The target is the RNA polymerase sigma factor 70 region 4 type 2 domain-containing protein from Sphingobacterium.

Target sequence: MNTFDEIFFKDIFHTYYDKIFLGFYKRTNSYEIAQDLTQLTFIKFWNYRDSHDFNLSAEIQLFRKAKLIFIDWLRKQANERELMKSIKESGKINFEEIQVDLKNSLSHAVDQLPPMRKKVFLLSYIEGFSHKEIAEKLNISIRTVDGHVLKALQQLRKILALIFILQNIN

Starting minibinder: NKKETRKNIVVAIIYVMNLMDLADNEEEFETLFDIDFDLFDLLFSDDFDGMEEKLDKILARLREFEKKVNQ

Here is the predicted structure of the unmutated complex.
Amino acid sequence: MNTFDEIFFKDIFHTYYDKIFLGFYKRTNSYEIAQDLTQLTFIKFWNYRDSHDFNLSAEIQLFRKAKLIFIDWLRKQANERELMKSIKESGKINFEEIQVDLKNSLSHAVDQLPPMRKKVFLLSYIEGFSHKEIAEKLNISIRTVDGHVLKALQQLRKILALIFILQNIN
Amino acid sequence: NKKETRKNIVVAIIYVMNLMDLADNEEEFETLFDIDFDLFDLLFSDDFDGMEEKLDKILARLREFEKKVNQ
């Protein structure tokens, strides 16, 4: 018998909570944001339980809700949208044409980061150290590492968005 | 080498994140989200086997998306 009840929900929650959380954490680099988005995901999964399709994987349906919640969160982070609007109006998008320029621009943008933020970003994204390893290496809290990575990613997005727009307008 | 491939992944991640801000509809946004998710998973994966090949497959999906948008 296929019934979406509290027993089913509890099983899905315990099975997938950590995977959902880690997915959000990797993208936001914020324990607090990842926790909020994870909780909202499971709230939505429960609230829309009458729409659950037992012929499809519960994992697929759960991750679909997580994706929609992340999309909504990204839209609320829309300060960079005005810098990117001209690309939609001006022409064609093509990653391969600008990849080398973006890579060179990434190096320049990283050099503009404050010293500690730059160091943390490089250790995480380029060297592949975990945030725990970085915290131990630099003798700072994991929370401080998380903050540096998030702010670095936000700053790099703004710098590269401007370069991307300028290349497509010209 | 691994560091050069990781730089390529990082650039792709940032490019796709910026494209998500420009998505015209939920389908475009979901497609870009899936590509970005796979790029992040690749960057932070414990499995380093075939990283360049896996990146090429993800970038092929990005190229398909771009062809549709550019039509």

All structures here are models, and every statement about binding is a prediction drawn from the modelled interface, not a measurement.

R63K scores about the same as the starting design, which remains the reference (the best design so far). On the binder's third helix, lysine keeps arginine's packing and salt bridge with target E96, so either positive side chain appears to serve.

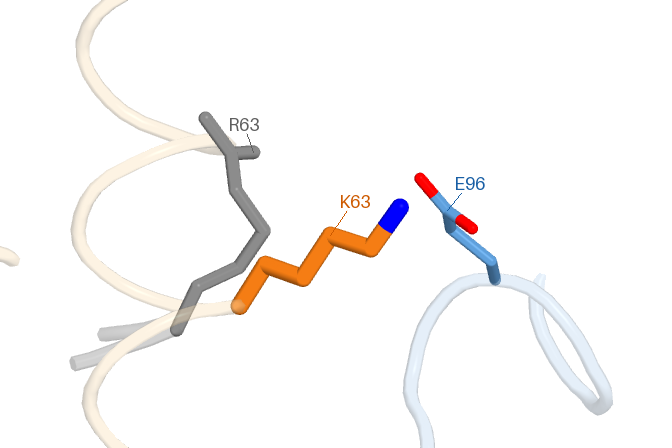
R63K beside target E96, with the old side chain in gray, the new one in orange and target residues in blue. Dashes in these pictures mark polar contacts in a single prediction; the text goes by what most predictions agree on, which may be fewer bonds.

E30D+V69I increases predicted affinity and becomes the reference. In helix 3, the larger isoleucine keeps valine's contact with target I93 and also reaches K88. Position 30, in helix 2, has no steady contact before or after. The extra packing is a plausible cause, but the mutations are not tested separately.

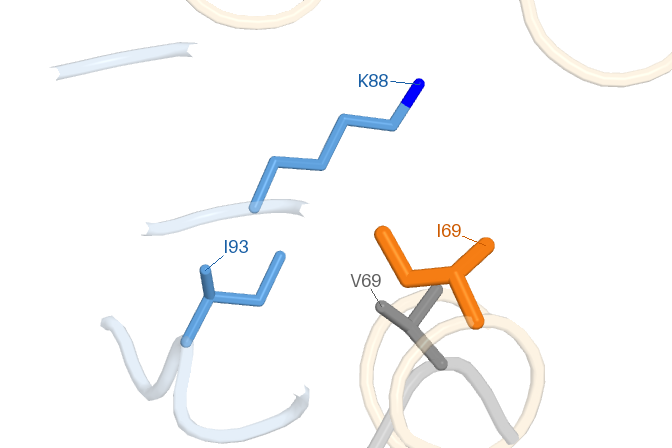
V69I with target K88 and I93.

K3H+V11Y+D21E is far less likely to bind, by the model, which cannot place it reliably. In the reference, these helix 1 positions supply salt bridges to target E127 and R157, and V11 nestles against target F95, L102, K103 and L106. Tyrosine may be too bulky there, though any of the mutations could be responsible.

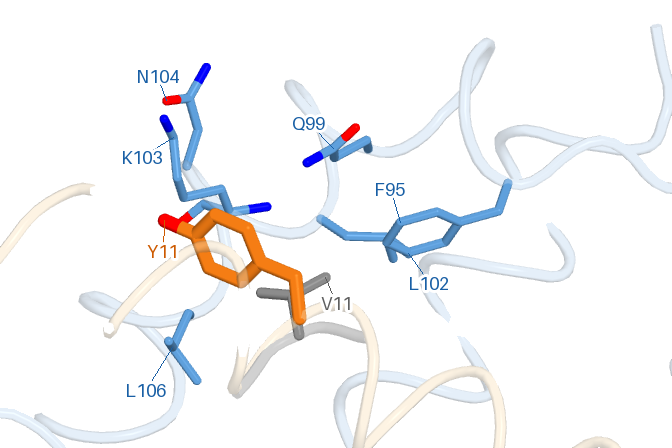
V11Y, laid onto the earlier design's pose, with target F95, L102, K103 and L106.

With K7F+D21A+F40Q, the modelled interaction gets much stronger, and this variant takes over as the reference. In helix 1, K7 only leans on target K103, whereas F7 also covers L106, S107 and I126, a largely hydrophobic patch suited to a ring. A21 gives up the salt bridge to target R157 but fits against L74 and R75, and binder M17 and M20 pick up target L74 too. In helix 2, position 40 trades target Y125 for K26 and R27. Better nonpolar packing probably contributes, with the credit shared among the mutations.

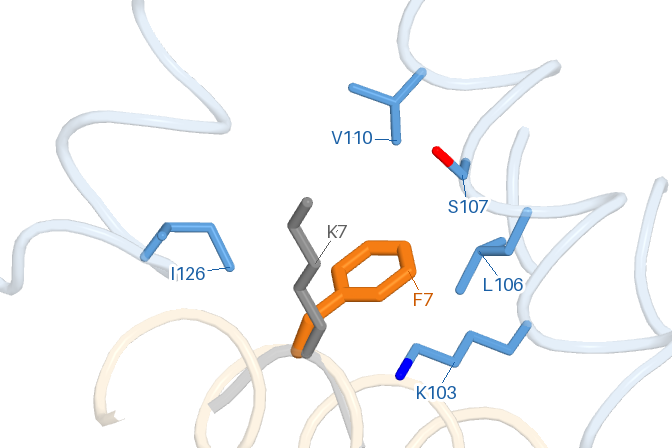
K7F, with the old binder laid onto the new pose, near target K103, L106, S107 and I126.

K3L+L59M scores far below the reference. Leucine cannot reproduce K3's salt bridge to target E127 and only grazes I126. In helix 3, M59 still rests on target F95, so the lost charge near the binder's N terminus is the more visible suspect.

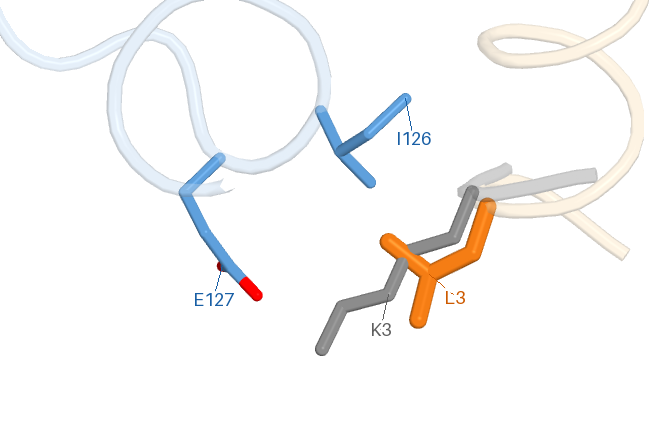
K3L with target I126 and E127.

Predicted affinity drops sharply with R6Y+M20A, and no dependable pose emerges. In the reference's first helix, R6 hydrogen-bonds to the backbone of target Y125 and I126, while M20 lies on target F70 and L74. Tyrosine lacks arginine's array of hydrogen-bond donors and alanine lacks methionine's reach, so both sites may suffer.

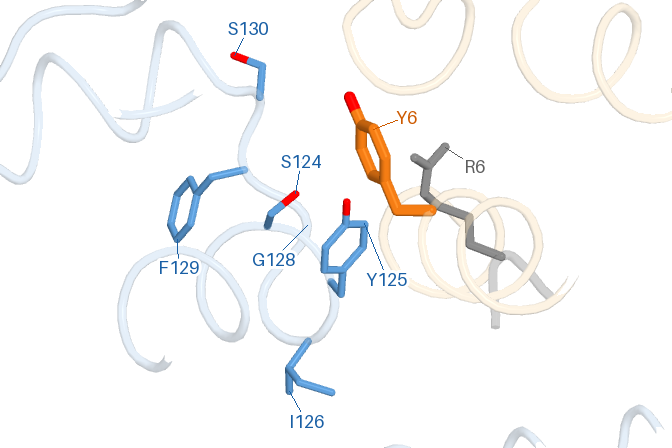
R6Y near target S124, Y125, I126 and G128.

F7L on its own weakens the modelled interaction. Leucine still meets target K103, L106 and I126 but loses S107, and binder M17 loses target L74 and L153. Being hydrophobic seems insufficient at position 7, where the broader ring probably fills the site better.

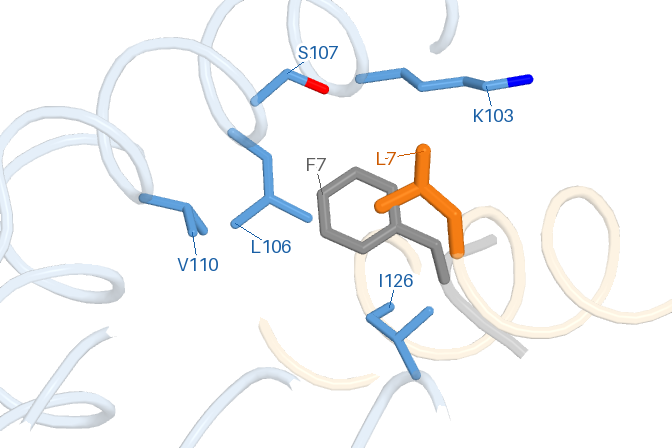
F7L with target K103, L106, S107 and I126.

R6E+D30N is computed to be highly unfavorable, with no trustworthy placement on the target. Glutamate cannot donate R6's hydrogen bonds to the target backbone. Asparagine removes the charge of D30, which in the current reference pairs with target K67. Either loss could matter.

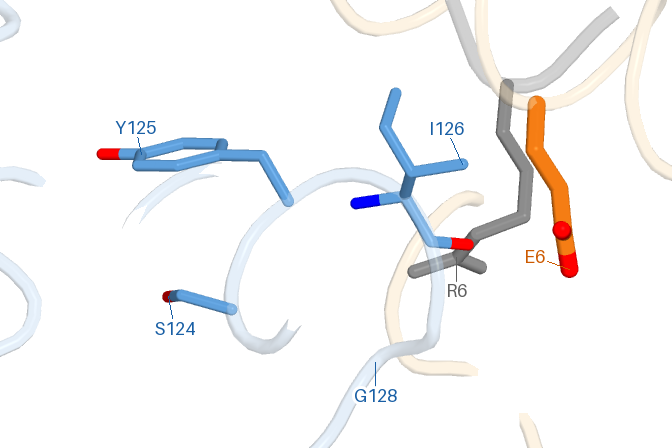
R6E near target S124, Y125, I126 and G128.

For E4D+N8D+V11P, predicted affinity decreases steeply. The shorter D4 loses its salt bridge to target K103, although D8 forms one in place of N8's hydrogen bond. P11 still contacts the hydrophobic patch around target F95 and L106. Proline may distort helix 1, which would fit binder R6 losing its hydrogen bond to target Y125.

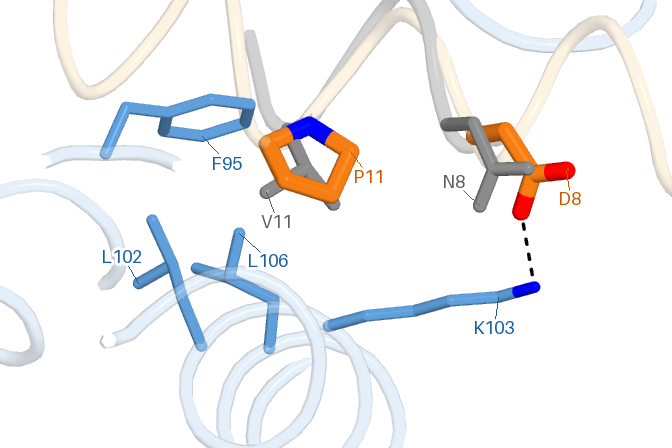
V11P and N8D with target F95, L102, K103 and L106.

V10F scores above the reference and replaces it. Valine at this helix 1 position contacts only target Y125, while phenylalanine extends to F121, L153 and L156 as well. As the sole mutation it earns the credit, most likely by filling an aromatic and aliphatic pocket that valine leaves partly empty.

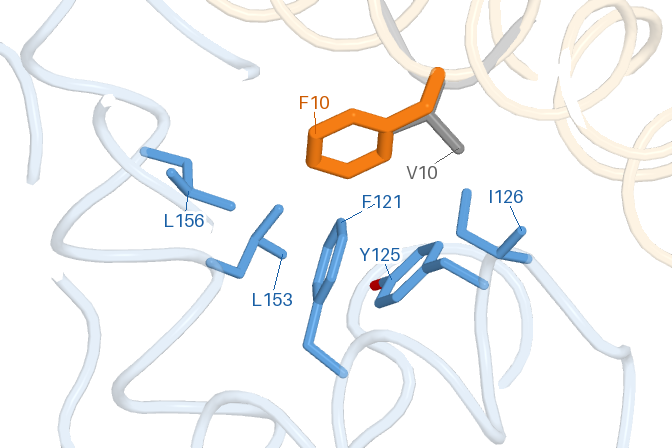
V10F with target F121, Y125, L153 and L156.

The model finds F33M+D36F less likely to bind. In helix 2, F33 packs against target R27, K67 and F70 and makes a backbone hydrogen bond to R27, but methionine keeps only F70. F36 hardly reaches target R27, with which D36 forms a salt bridge. Together the mutations appear to loosen the hold on that arginine.

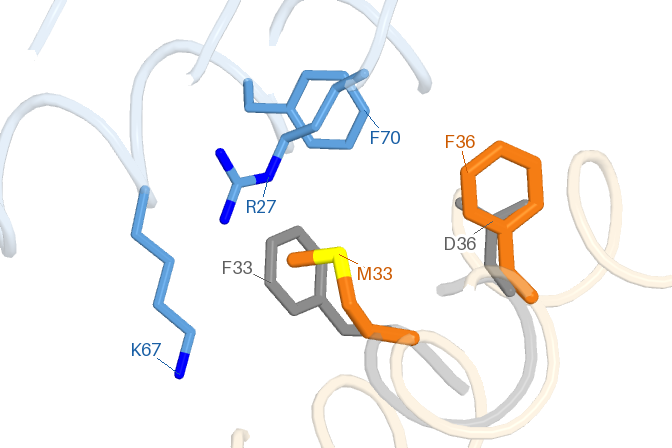
F33M and D36F with target R27, K67 and F70.

F10Y+L59E makes the modelled interaction much weaker. Y10 has the same neighbors as F10 but brings a hydroxyl into a mostly nonpolar pocket. E59 exchanges leucine's packing on target F95 for a hydrogen bond to Q99. Both put polar groups at hydrophobic contacts, which may be the cost.

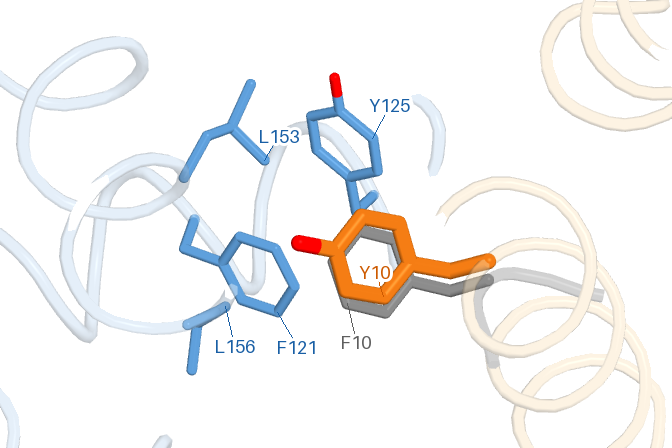
F10Y with target F121, Y125, L153 and L156.

Y15S alone causes a large fall in predicted affinity. From the middle of helix 1, tyrosine packs among target F95, I98, L102 and L160 and hydrogen-bonds to the backbone of N94 and F95. Serine merely brushes L102, and binder V11 and A12 lose target F95 too. Tyrosine seems to anchor this region, combining bulk with hydrogen bonding in a way that serine is too short to match.

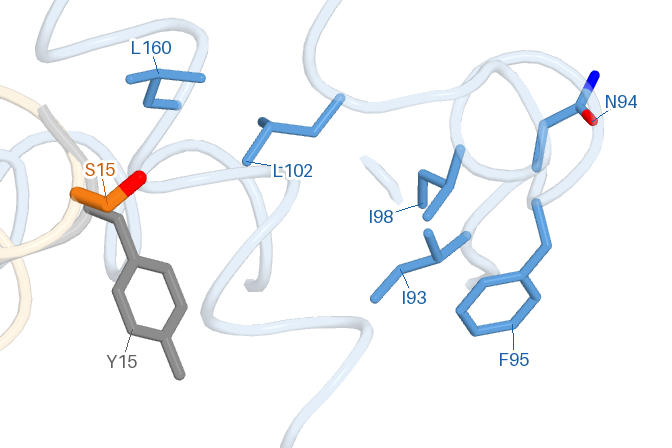
Y15S with target N94, F95, I98, L102 and L160.

R6P+A21V lands well below the reference in the model. P6 touches target Y125 but loses arginine's backbone hydrogen bonds, and binder K3 comes away from target I126 and E127. V21 keeps target L74 and reaches A78 and R81. Disruption near the start of helix 1 looks the likelier cause, although valine's effect is not isolated.

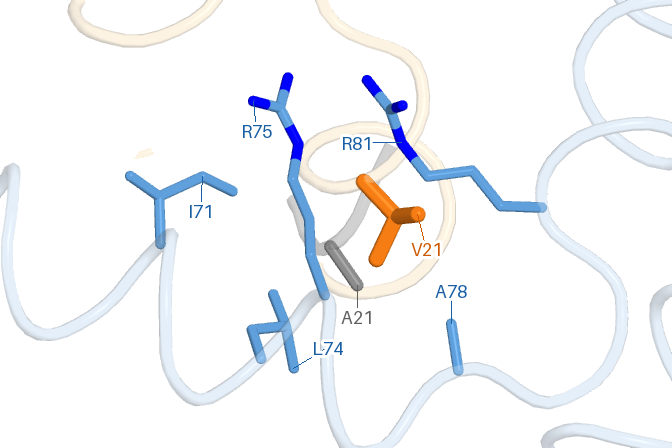
A21V with target L74, R75, A78 and R81.

E28D+D30E is computed to be unfavorable, despite conserving both charges in helix 2. E30 maintains the salt bridge to target K67, but D28 loses the one to K88, presumably because it is too short.

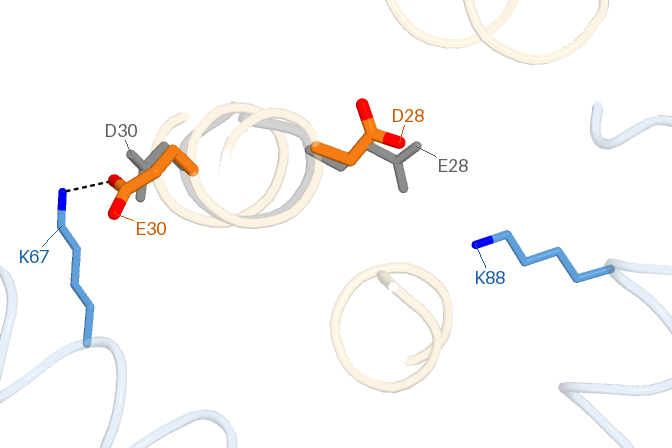
D30E and E28D with target K67 and K88.

By the model, F7R+V11N is much less likely to bind, and its position on the target is unresolved. Both mutations replace nonpolar residues that cover target L106, and the arginine would also bring positive charge close to target K103.

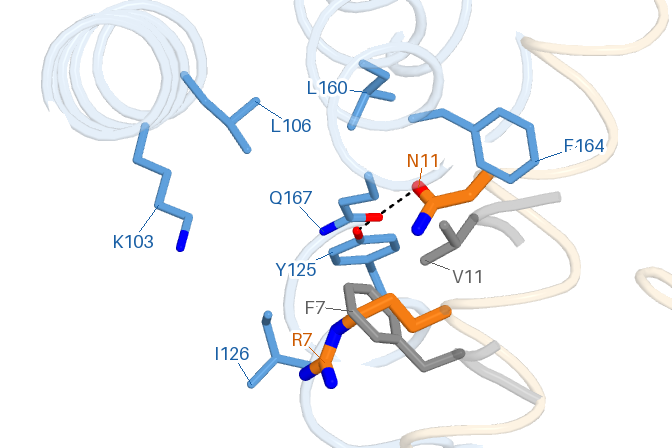
V11N and F7R near target K103, L106, Y125 and I126.

F10Y+D24N strongly decreases predicted affinity. Y10 again keeps phenylalanine's contacts. In the loop after helix 1, N24 reduces a salt bridge with target K88 to a hydrogen bond, and binder E28 loses its bridge to that lysine as well. Both F10Y variants fare badly, which casts suspicion on the hydroxyl, but each carries another mutation.

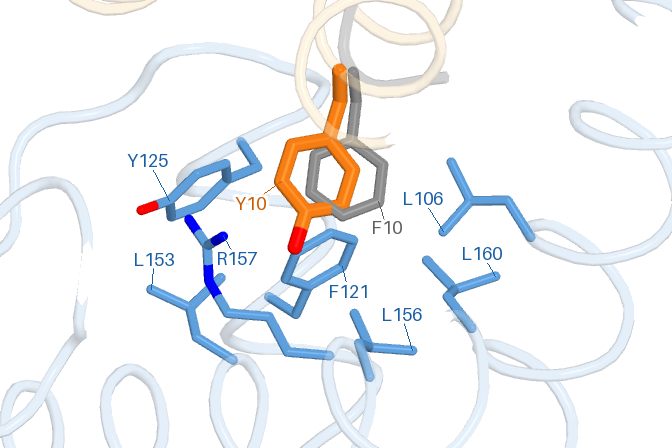
F10Y with target F121, Y125, L153 and L156.

The best design overall carries K7F+V10F+D21A+E30D+F40Q+V69I. It scores far above the start and has a confidently predicted interface.

Final sequence: NKKETRFNIFVAIIYVMNLMALADNEEEFDTLFDIDFDLQDLLFSDDFDGMEEKLDKILARLREFEKKINQ

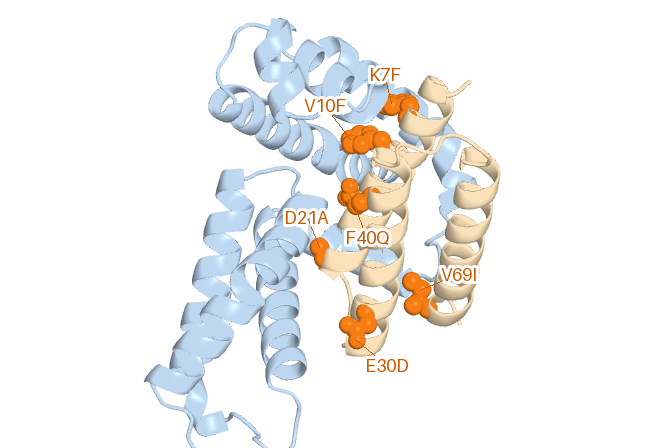
The final complex, with the target in pale blue, the binder in pale orange and side chains that differ from the start as orange spheres.

The predictions favor a binder whose first helix presents aromatic side chains to the target's hydrophobic patches. Single mutations give the clearest evidence: phenylalanine at 7 over target L106 and I126, phenylalanine at 10 among target F121, Y125, L153 and L156, and tyrosine at 15 beside target F95, I98 and L102.

The remaining preferences come from combined mutations and are less certain. The model favors compact V11 and A21, with nonpolar M20, F33, L59 and I69 extending the packing. It also favors R6 for hydrogen bonds to the target backbone, K3 opposite target E127, and acidic residues at 4, 24, 28, 30 and 36 facing target K103, K88, K67 and R27. Position 63 accepts arginine or lysine.

By these predictions, the things to avoid are smaller side chains at the aromatic anchors, polar groups at 7, 10, 11 or 59, proline in helix 1, and shortening or neutralizing a side chain so that it loses its salt bridge.